# Shaping a minibinder for carbon monoxide dehydrogenase subunit G

Our target is carbon monoxide dehydrogenase subunit G from a Chloroflexota bacterium.

Target sequence: MKISGEFTVNAPKQKVWETLNDVEALGSMIPGAKGLREVETDEYTANMDIGIGPIKASFAGNVKIEERDEPNSYTLKVDGNSRHGWMKGTGKVELEEIDAESTLIKADGEIQTGGMIARVGQRMLPGVSKQLMGVFFNNVEKAARKR

Starting binder sequence: SEEEEEDIALEVEILFIILRFTFLFLGFLGGPMDPKELIRIFFKITLRYFIEQAPSPEEKKRVFSFFEKLAKSSEDGEELMAEVEEVKEEEEEQ

Co-folded model of the target and the binder:
């Protein structure tokens, strides 16, 4: 599945860059886990468990950041494995300054899936990914403005 | 039925994995977010998906009942119940 978008955030480009590249803060976002563990420079692993009542969803993930050109762009590669299948994502993020207080974020990526995840995901992903994108970019704006 | 609840639970589990992976992927694009807020967002998105797919008022009632049970068995049950009520209000406005 391809994922792309352009988003304007009301924060300076350098602060947006710092927000997106704050790996320590991103690690704190993982409930019930030790966060991201750095394996090598710009490569991390995480075991991620999330549950609500009797529902327990678990996967193991690997994240790699490549082709970093601060404060302009980077490439992100993520893969995850679970008992229900696998997921892999590749994305490029580019930042463009609109003015001193606003930044354009261009994101372009692809997610691939296998196993039961692919069967369920083909049905579900188109509708839910749009909602997630909105949530994430509003969050980036809030976090960058605080810096 | 019990089979219907097990099918919903399995699909909810898989959707949570998809959302968690997508959020991990987008999280490196989108910055930090409170883990409790993530769970609430995932819960609401998943509930809306199942309500949208339900072919009848009877099926929608079963979906709401399932998610109310999930909320009540969670540490953050009151916040999750608030999400259920918000989705019910949205459905009634249609």
């Amino acid at each position: 599945m391809k994922i792309s978008g352009e988003f304007t955030v009301n924060a300076p480009k350098q602060k947006v860059w710092e927000t997106l590249n704050d790996v320590e803060a991103l690690g704190s976002m993982i409930p019930g886990a030790k966060g991201l563990r750095e394996v090598e420079t710009d490569e991390y692993t995480a075991n991620m468990d999330i549950g609500i009542g009797p529902i327990k969803a678990s996967f193991a993930g690997n994240v790699k950041i490549e082709e970093r050109d601060e404060p302009n762009s980077y490439t992100l590669k993520v893969d995850g494995n679970s008992r229900h299948g696998w997921m892999k994502g590749t994305g490029k993020v580019e930042l463009e300054e609109i003015d001193a207080e606003s930044t354009l974020i261009k994101a372009d990526g692809e997610i691939q899936t296998g196993g039961m995840i692919a069967r369920v995901g083909q049905r579900m992903l188109p509708g839910v990914s749009k909602q997630l994108m909105g949530v994430f970019f509003n969050n980036v704006e809030k976090a960058a403005r605080k810096r | 039925s019990e089979e219907e609840e097990e099918d919903i639970a399995l699909e909810v589990e898989i959707l949570f994995i998809i959302l968690r992976f997508t959020f991990l992927f987008l999280g490196f694009l989108g910055g930090p977010m409170d883990p409790k807020e993530l769970i609430r967002i995932f819960f609401k998105i998943t509930l809306r998906y199942f309500i949208e797919q339900a072919p009848s008022p009877e099926e929608k009632k079963r979906v709401f009942s399932f998610f109310e049970k999930l909320a009540k068995s969670s540490e953050d049950g009151e916040e999750l119940m608030a999400e259920v009520e918000e989705v019910k209000e949205e459905e009634e406005e249609q």

Every structure and binding outcome we discuss is computed rather than measured.

## 1. F25L + F28I

We begin with F25L + F28I, which is expected to be a stronger binder than the start. In the binder's first helix, Leu25 still lies against target Val78, Gly89, Thr90 and Ile111. In the following loop, Ile28 only grazes target Leu76, giving up the phenylalanine's broad hydrophobic contact. Perhaps the rings were too bulky, but the contacts alone don't explain the gain. This becomes the running best.

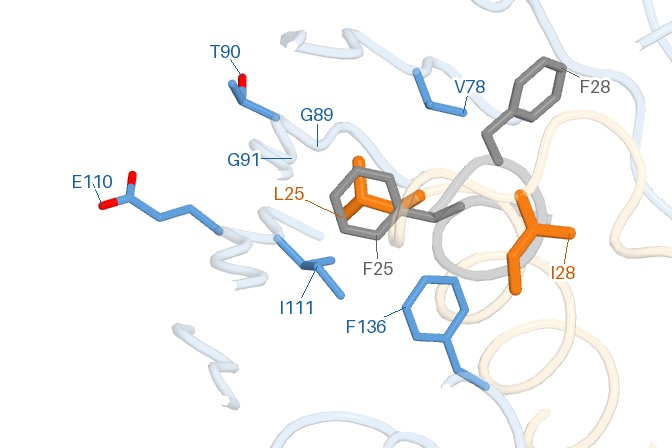
F25L + F28I near target Val78, Ile111 and Phe136, with old side chains gray, new ones orange and target residues blue. Only one of the repeated predictions is pictured each time, with dashes for its possible hydrogen bonds; some don't hold up in repeat predictions, and the text doesn't count them.

## 2. R20G + L29R + P35K

With R20G + L29R + P35K, we expect a stronger binder again. Gly20 withdraws a charged side chain from the target's hydrophobic Met48 and Phe59. In the binder's loop, Arg29 hydrogen-bonds to target Asn21 and the Leu20 backbone, where leucine made little contact. In helix 2, Lys35 reaches target Met29, Ile30 and Pro31, whereas proline had no steady partner. Any of these could help, and we keep all three.

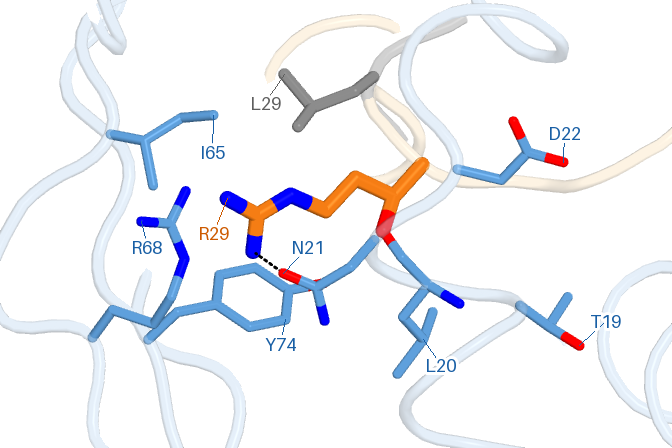
L29R among target Leu20, Asn21, Asp22 and Tyr74.

## 3. L38R

L38R is expected to give a weaker binder than the running best. This helix 2 position moves from target Pro31 to Ile30, while binder Lys35 loses touch with both. A second long, positive side chain may be displacing its neighbor, so we keep Leu38.

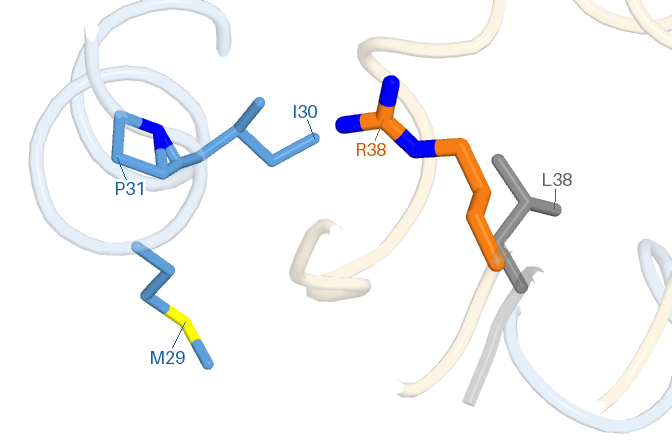
L38R beside target Met29, Ile30 and Pro31.

## 4. I14V + L15I + F23N + S73V

Next comes I14V + L15I + F23N + S73V, with predicted binding about unchanged. Val14 keeps the same partners, and Ile15 trades target Val128 for Val120. Asn23 exchanges the ring's contacts with target Leu26 and Met29 for a hydrogen bond to the Met29 backbone and contact with Phe136. Binder position 73 remains peripheral. Gains and losses may cancel, and none of these substitutions goes forward.

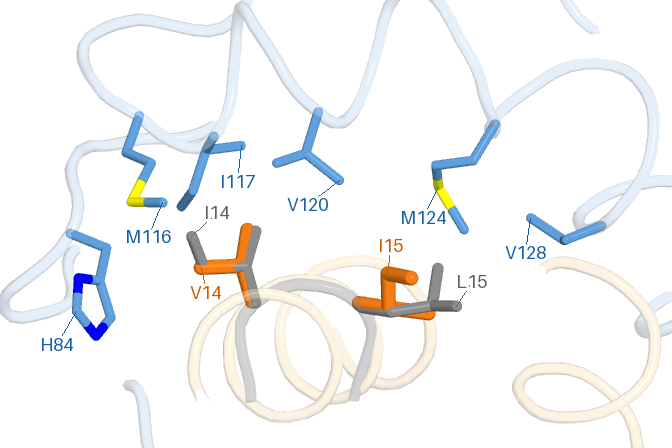
I14V + L15I facing target Met116, Ile117, Val120 and Met124.

## 5. F21L + L38F + I45L

For F21L + L38F + I45L, the expectation is a weaker binder. Binder Phe21 spreads across the target's strands, and leucine keeps Met87 and finds Phe59 and Gly80 but loses partners including Val78 and Ile111. In helix 2, Leu45 lets go of target Val128 and Leu132, while Phe38 still meets target Pro31. Reduced hydrophobic coverage is a plausible cause, and the running best stands.

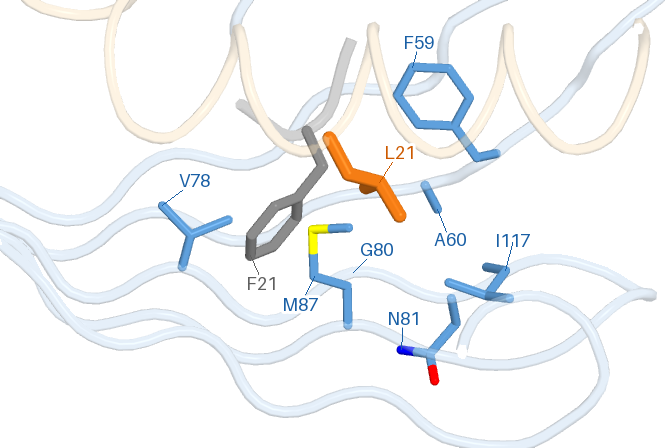
F21L with target Phe59, Val78, Gly80 and Met87.

## 6. Y49E

Y49E alone is expected to make a stronger binder. The helix 2 tyrosine hydrogen-bonds to target Arg123 and rests on Met124 and Val128. Glutamate loses that bond, keeps the other contacts and adds target Gly127. A slimmer, negative side chain may suit this arginine-bearing helix, although no salt bridge appears. We carry Glu49 forward.

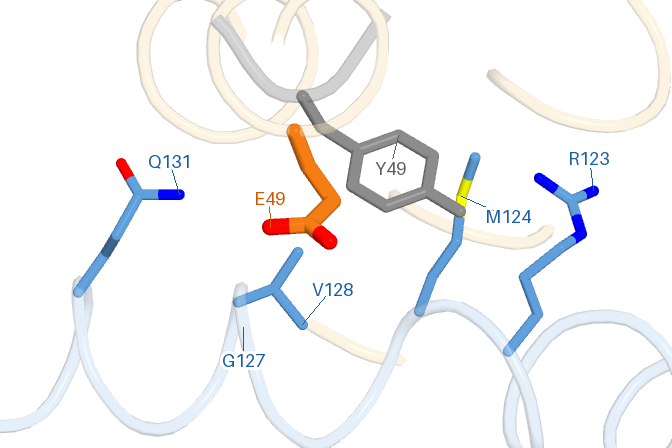
Y49E alongside target Arg123, Met124, Gly127 and Val128.

## 7. I17V + I39F + S74L

Now take I17V + I39F + S74L, expected to be a weaker binder. Val17 retains target Ala57, Phe59 and Ser82. The larger Phe39 and Leu74 both lean on target Ile52, while binder Phe16 loses its contact with that residue. We might infer crowding around this target loop, though the substitutions aren't separated. We set them aside.

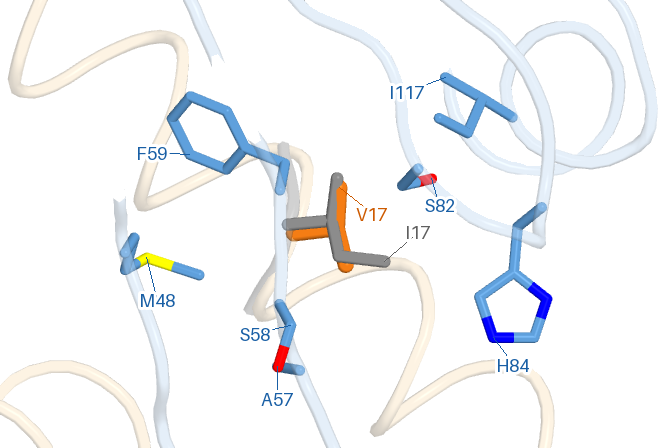
I17V near target Ala57, Phe59 and Ser82.

## 8. I18L

After I18L, we expect a binder of about the same strength. In helix 1, leucine keeps target Met87, Ile117 and Leu125 but loses Val120. This hydrophobic patch seems to tolerate either branching pattern, and Ile18 stays.

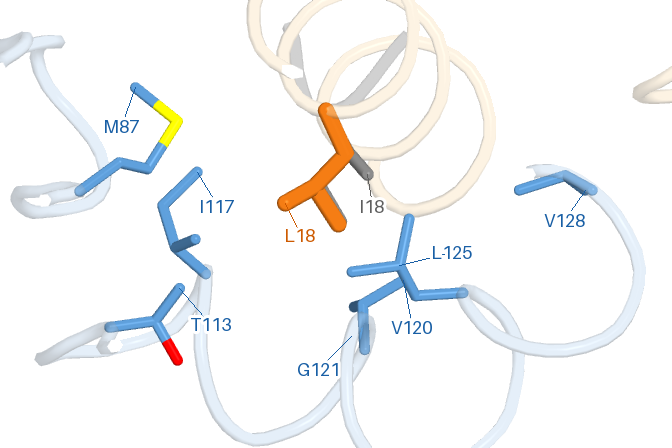
I18L amid target Met87, Ile117, Val120 and Leu125.

## 9. F21H + I28M + R29L

F21H + I28M + R29L is expected to bind about as well as the running best. His21 keeps a ring against the target's strands and hydrogen-bonds to the Val78 backbone. Met28 moves from target Leu132 and Phe136 to Leu20 and Tyr74, while Leu29 forfeits the arginine's hydrogen bonds. The new polar contact may offset those losses. We adopt none of them.

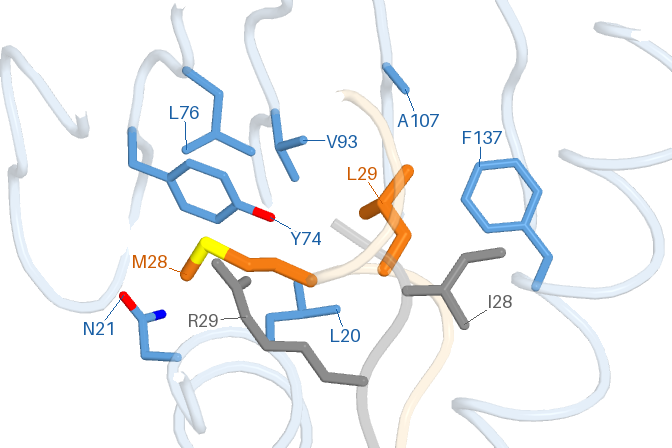
I28M + R29L near target Leu20, Asn21 and Tyr74, with the old binder laid onto the new pose.

## 10. L26F + G30A

Predicted strength holds about level with L26F + G30A. At the end of helix 1, Phe26 leaves target Leu132 and reaches toward Ile3, Gly91 and Ala107. Ala30 meets target Phe136, where glycine had only glancing contacts elsewhere, and binder Arg29 swaps a hydrogen-bond partner. The added contact brings no evident benefit, so the running best is unchanged.

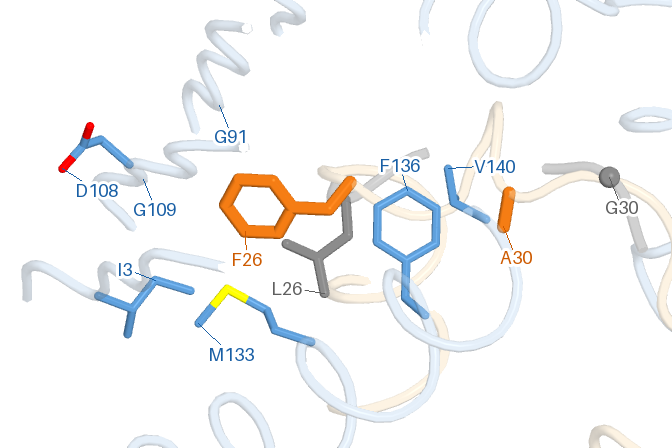
L26F + G30A with target Ile3, Gly91, Met133 and Phe136.

## 11. L10E + E13K + I17E + T22L

L10E + E13K + I17E + T22L, all in helix 1, is expected to be a stronger binder. Notice the handover: Lys13 gives up the glutamate's salt bridge to target Arg83 and hydrogen bond to His84, and Glu10, replacing a scarcely engaged leucine, takes up both. Glu17 leaves target Ala57 and Phe59 to hydrogen-bond with Ser82 and His84. Leu22 trades threonine's contact with target Leu132 for Leu125 and Val128.

Matching polar groups to the polar patch, and leucine to the hydrophobic helix, may outweigh placing Lys13 near the target's positive Arg83. All four join the running best and share the credit.

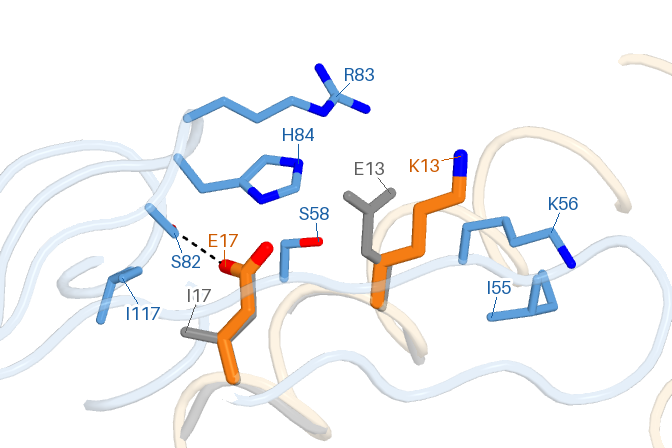
E13K + I17E beside target Ile55, Ser82, Arg83 and His84.

## 12. L26F + E59R

L26F + E59R gives a binder expected to be neither stronger nor weaker. Phe26 again reaches target Ile3 and Ala107, this time leaving both Leu132 and Phe136. Binder position 59, in helix 3, has no stable target partner with either charge. This looks like an even exchange, and we keep neither substitution.

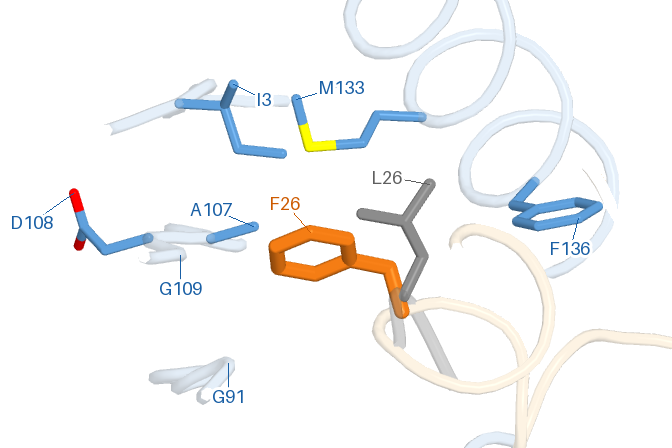
L26F near target Ile3, Ala107, Gly109 and Met133.

## 13. A9K + I45V

With A9K + I45V, expected binding is much the same. Lys9 rests against target Ile55, which alanine only brushed. Val45 retains target Val128 and Gln131 but falls short of Leu132, which binder Leu22 now contacts. A smaller branched side chain seems tolerable in this combination, but the running best stays.

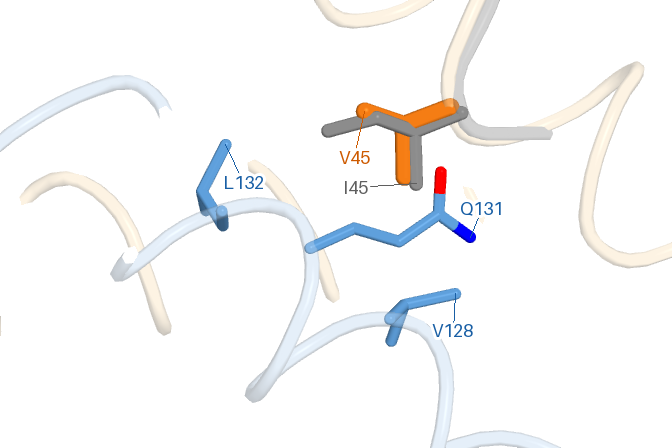
I45V opposite target Val128, Gln131 and Leu132.

## 14. G20L + L26I + E49P + L70A

Consider G20L + L26I + E49P + L70A, which is expected to be a far weaker binder. Leu20 adds contact around target Met48 and Phe59, but Ile26 loses target Leu132, Pro49 loses target Gly127 and Val128, and Ala70 loses target Ile52. Proline lacks a backbone hydrogen-bond donor and could distort helix 2, though we cannot single it out. The whole set is dropped.

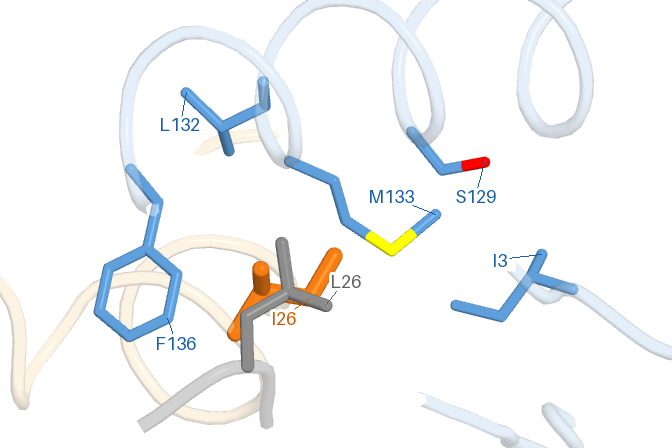
L26I by target Leu132, Met133 and Phe136.

## 15. L26F

Here is L26F by itself, and we expect a comparable binder. The ring keeps target Met133 and exchanges Leu132 and Phe136 for Ile3. Together with designs 10 and 12, this suggests room for a ring but no reward for it. Leu26 remains.

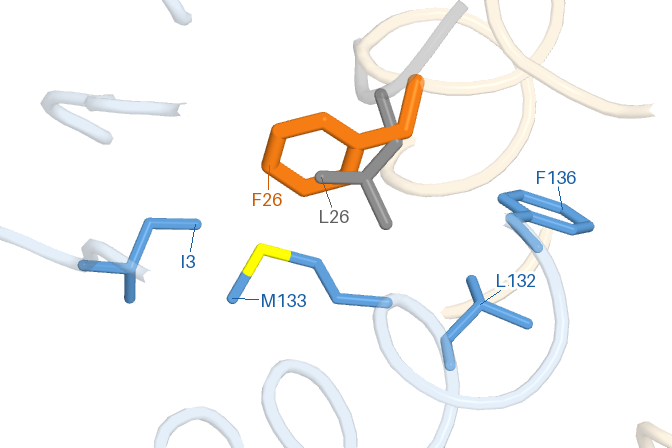
L26F among target Ile3, Leu132, Met133 and Phe136.

## 16. L24F + E49R

From L24F + E49R we expect a much weaker binder. Phe24 keeps most of leucine's partners on the target's strands, swapping Val63 for Gly61. Arg49 retains glutamate's contacts and even adds hydrogen bonds to the backbone of target Arg123 and Met124. Why the drop? The ring may shift helix 1, since binder Phe21 and Leu25 both lose target Gly89, or a positive charge may be unwelcome near Arg123. Neither substitution is kept.

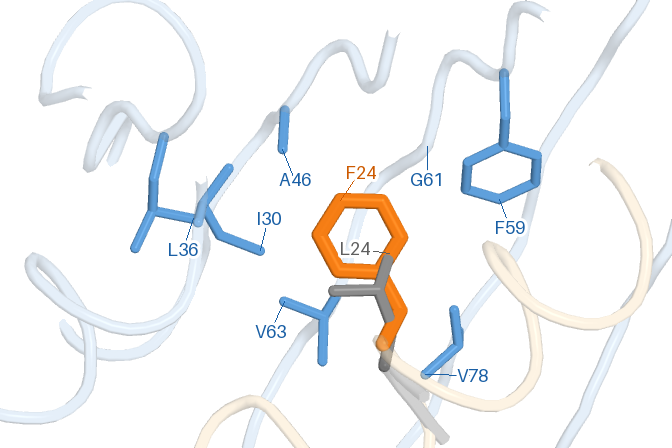
L24F against target Ala46, Phe59, Gly61, Val63 and Val78.

## 17. F23A + L25Y + I45F + L70I

F23A + L25Y + I45F + L70I is also expected to be a far weaker binder. Ala23 largely abandons target Leu26, Met29 and Met48. Tyr25 hydrogen-bonds to the target's Thr90 backbone but brings a bulky, polar-tipped ring into hydrophobic surroundings. Phe45 loses target Val128 and Leu132, and Ile70 loses target Pro54. Several patches probably suffer together, and we retain the running best.

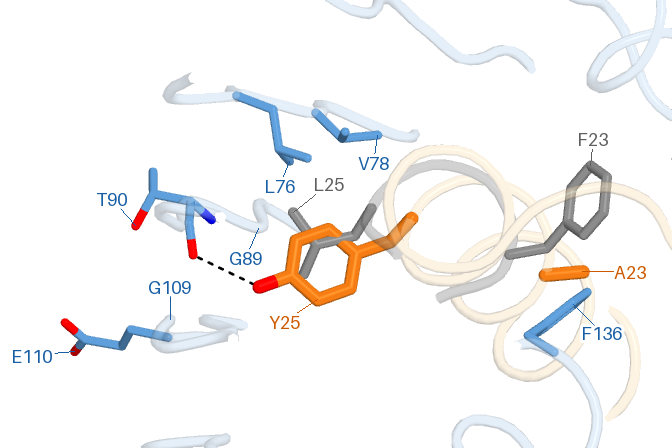
F23A + L25Y with target Leu76, Val78, Thr90 and Phe136.

## 18. S73G

S73G leaves expected binding about where it is. In helix 3, serine only skims target Gly53 and Pro54, and glycine skims just Gly53. This side chain seems to contribute little, and Ser73 stays.

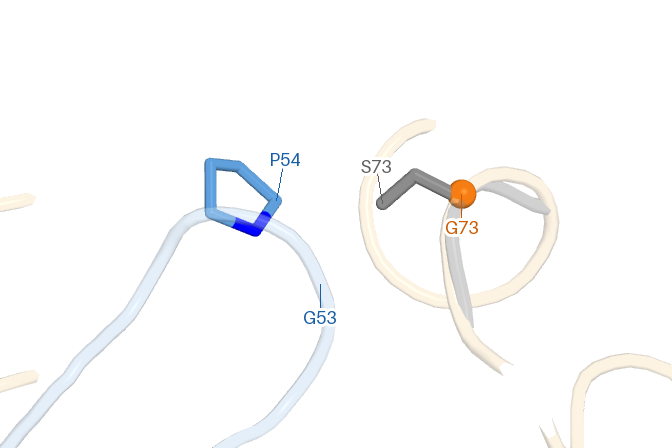
S73G next to target Gly53 and Pro54.

## What this target wants from a binder

The overall best is design 11, expected to be a far stronger binder than the start. It carries L10E + E13K + I17E + R20G + T22L + F25L + F28I + L29R + P35K + Y49E, and its interface is predicted with confidence.

Final binder sequence: SEEEEEDIAEEVKILFEILGFLFLLLGIRGGPMDKKELIRIFFKITLREFIEQAPSPEEKKRVFSFFEKLAKSSEDGEELMAEVEEVKEEEEEQ

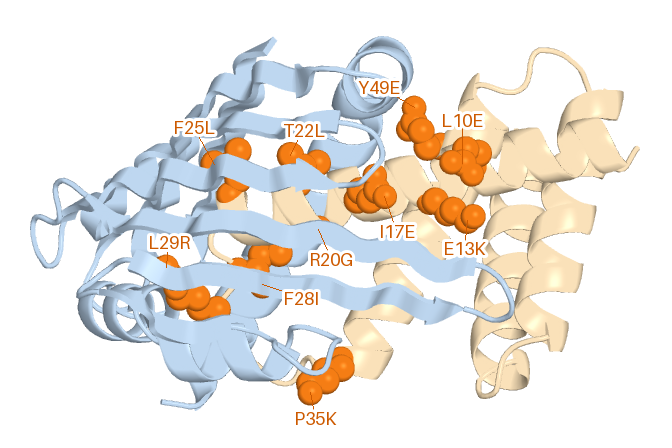
The final complex, with the target pale blue, the binder pale orange and side chains that differ from the start as orange spheres.

The predictions favor a largely hydrophobic first helix. Binder Phe21, Leu24 and Leu25 cover the target's strands, while binder Ile14, Leu15, Ile18, Leu19, Leu22 and Leu26 follow the target's helical stretch from Met116 to Phe136. Binder Phe23 meets target Met29 and Met48, and binder Phe16, Ile39, Phe43 and Leu70 gather around target Ile52.

Around that core, they favor polar partners: binder Glu10 and Glu17 for target Ser82, Arg83 and His84, binder Glu11 for target Arg123, and binder Arg29 for the target's Leu20 backbone. In helix 2, they favor isoleucine or valine at 45 and glutamate at 49, the only gain traced to a single substitution.

They disfavor arginine at binder position 38. With less certainty, because these came in combinations, they disfavor proline or arginine at 49, aromatic rings at 24, 25 or 45, leucine at 21, alanine at 23 and extra bulk around target Ile52. Binder positions 18, 26 and 73 tolerate the swaps tried alone. Overall, the predictions favor side chains matched to each patch in size and polarity over those that simply add contact.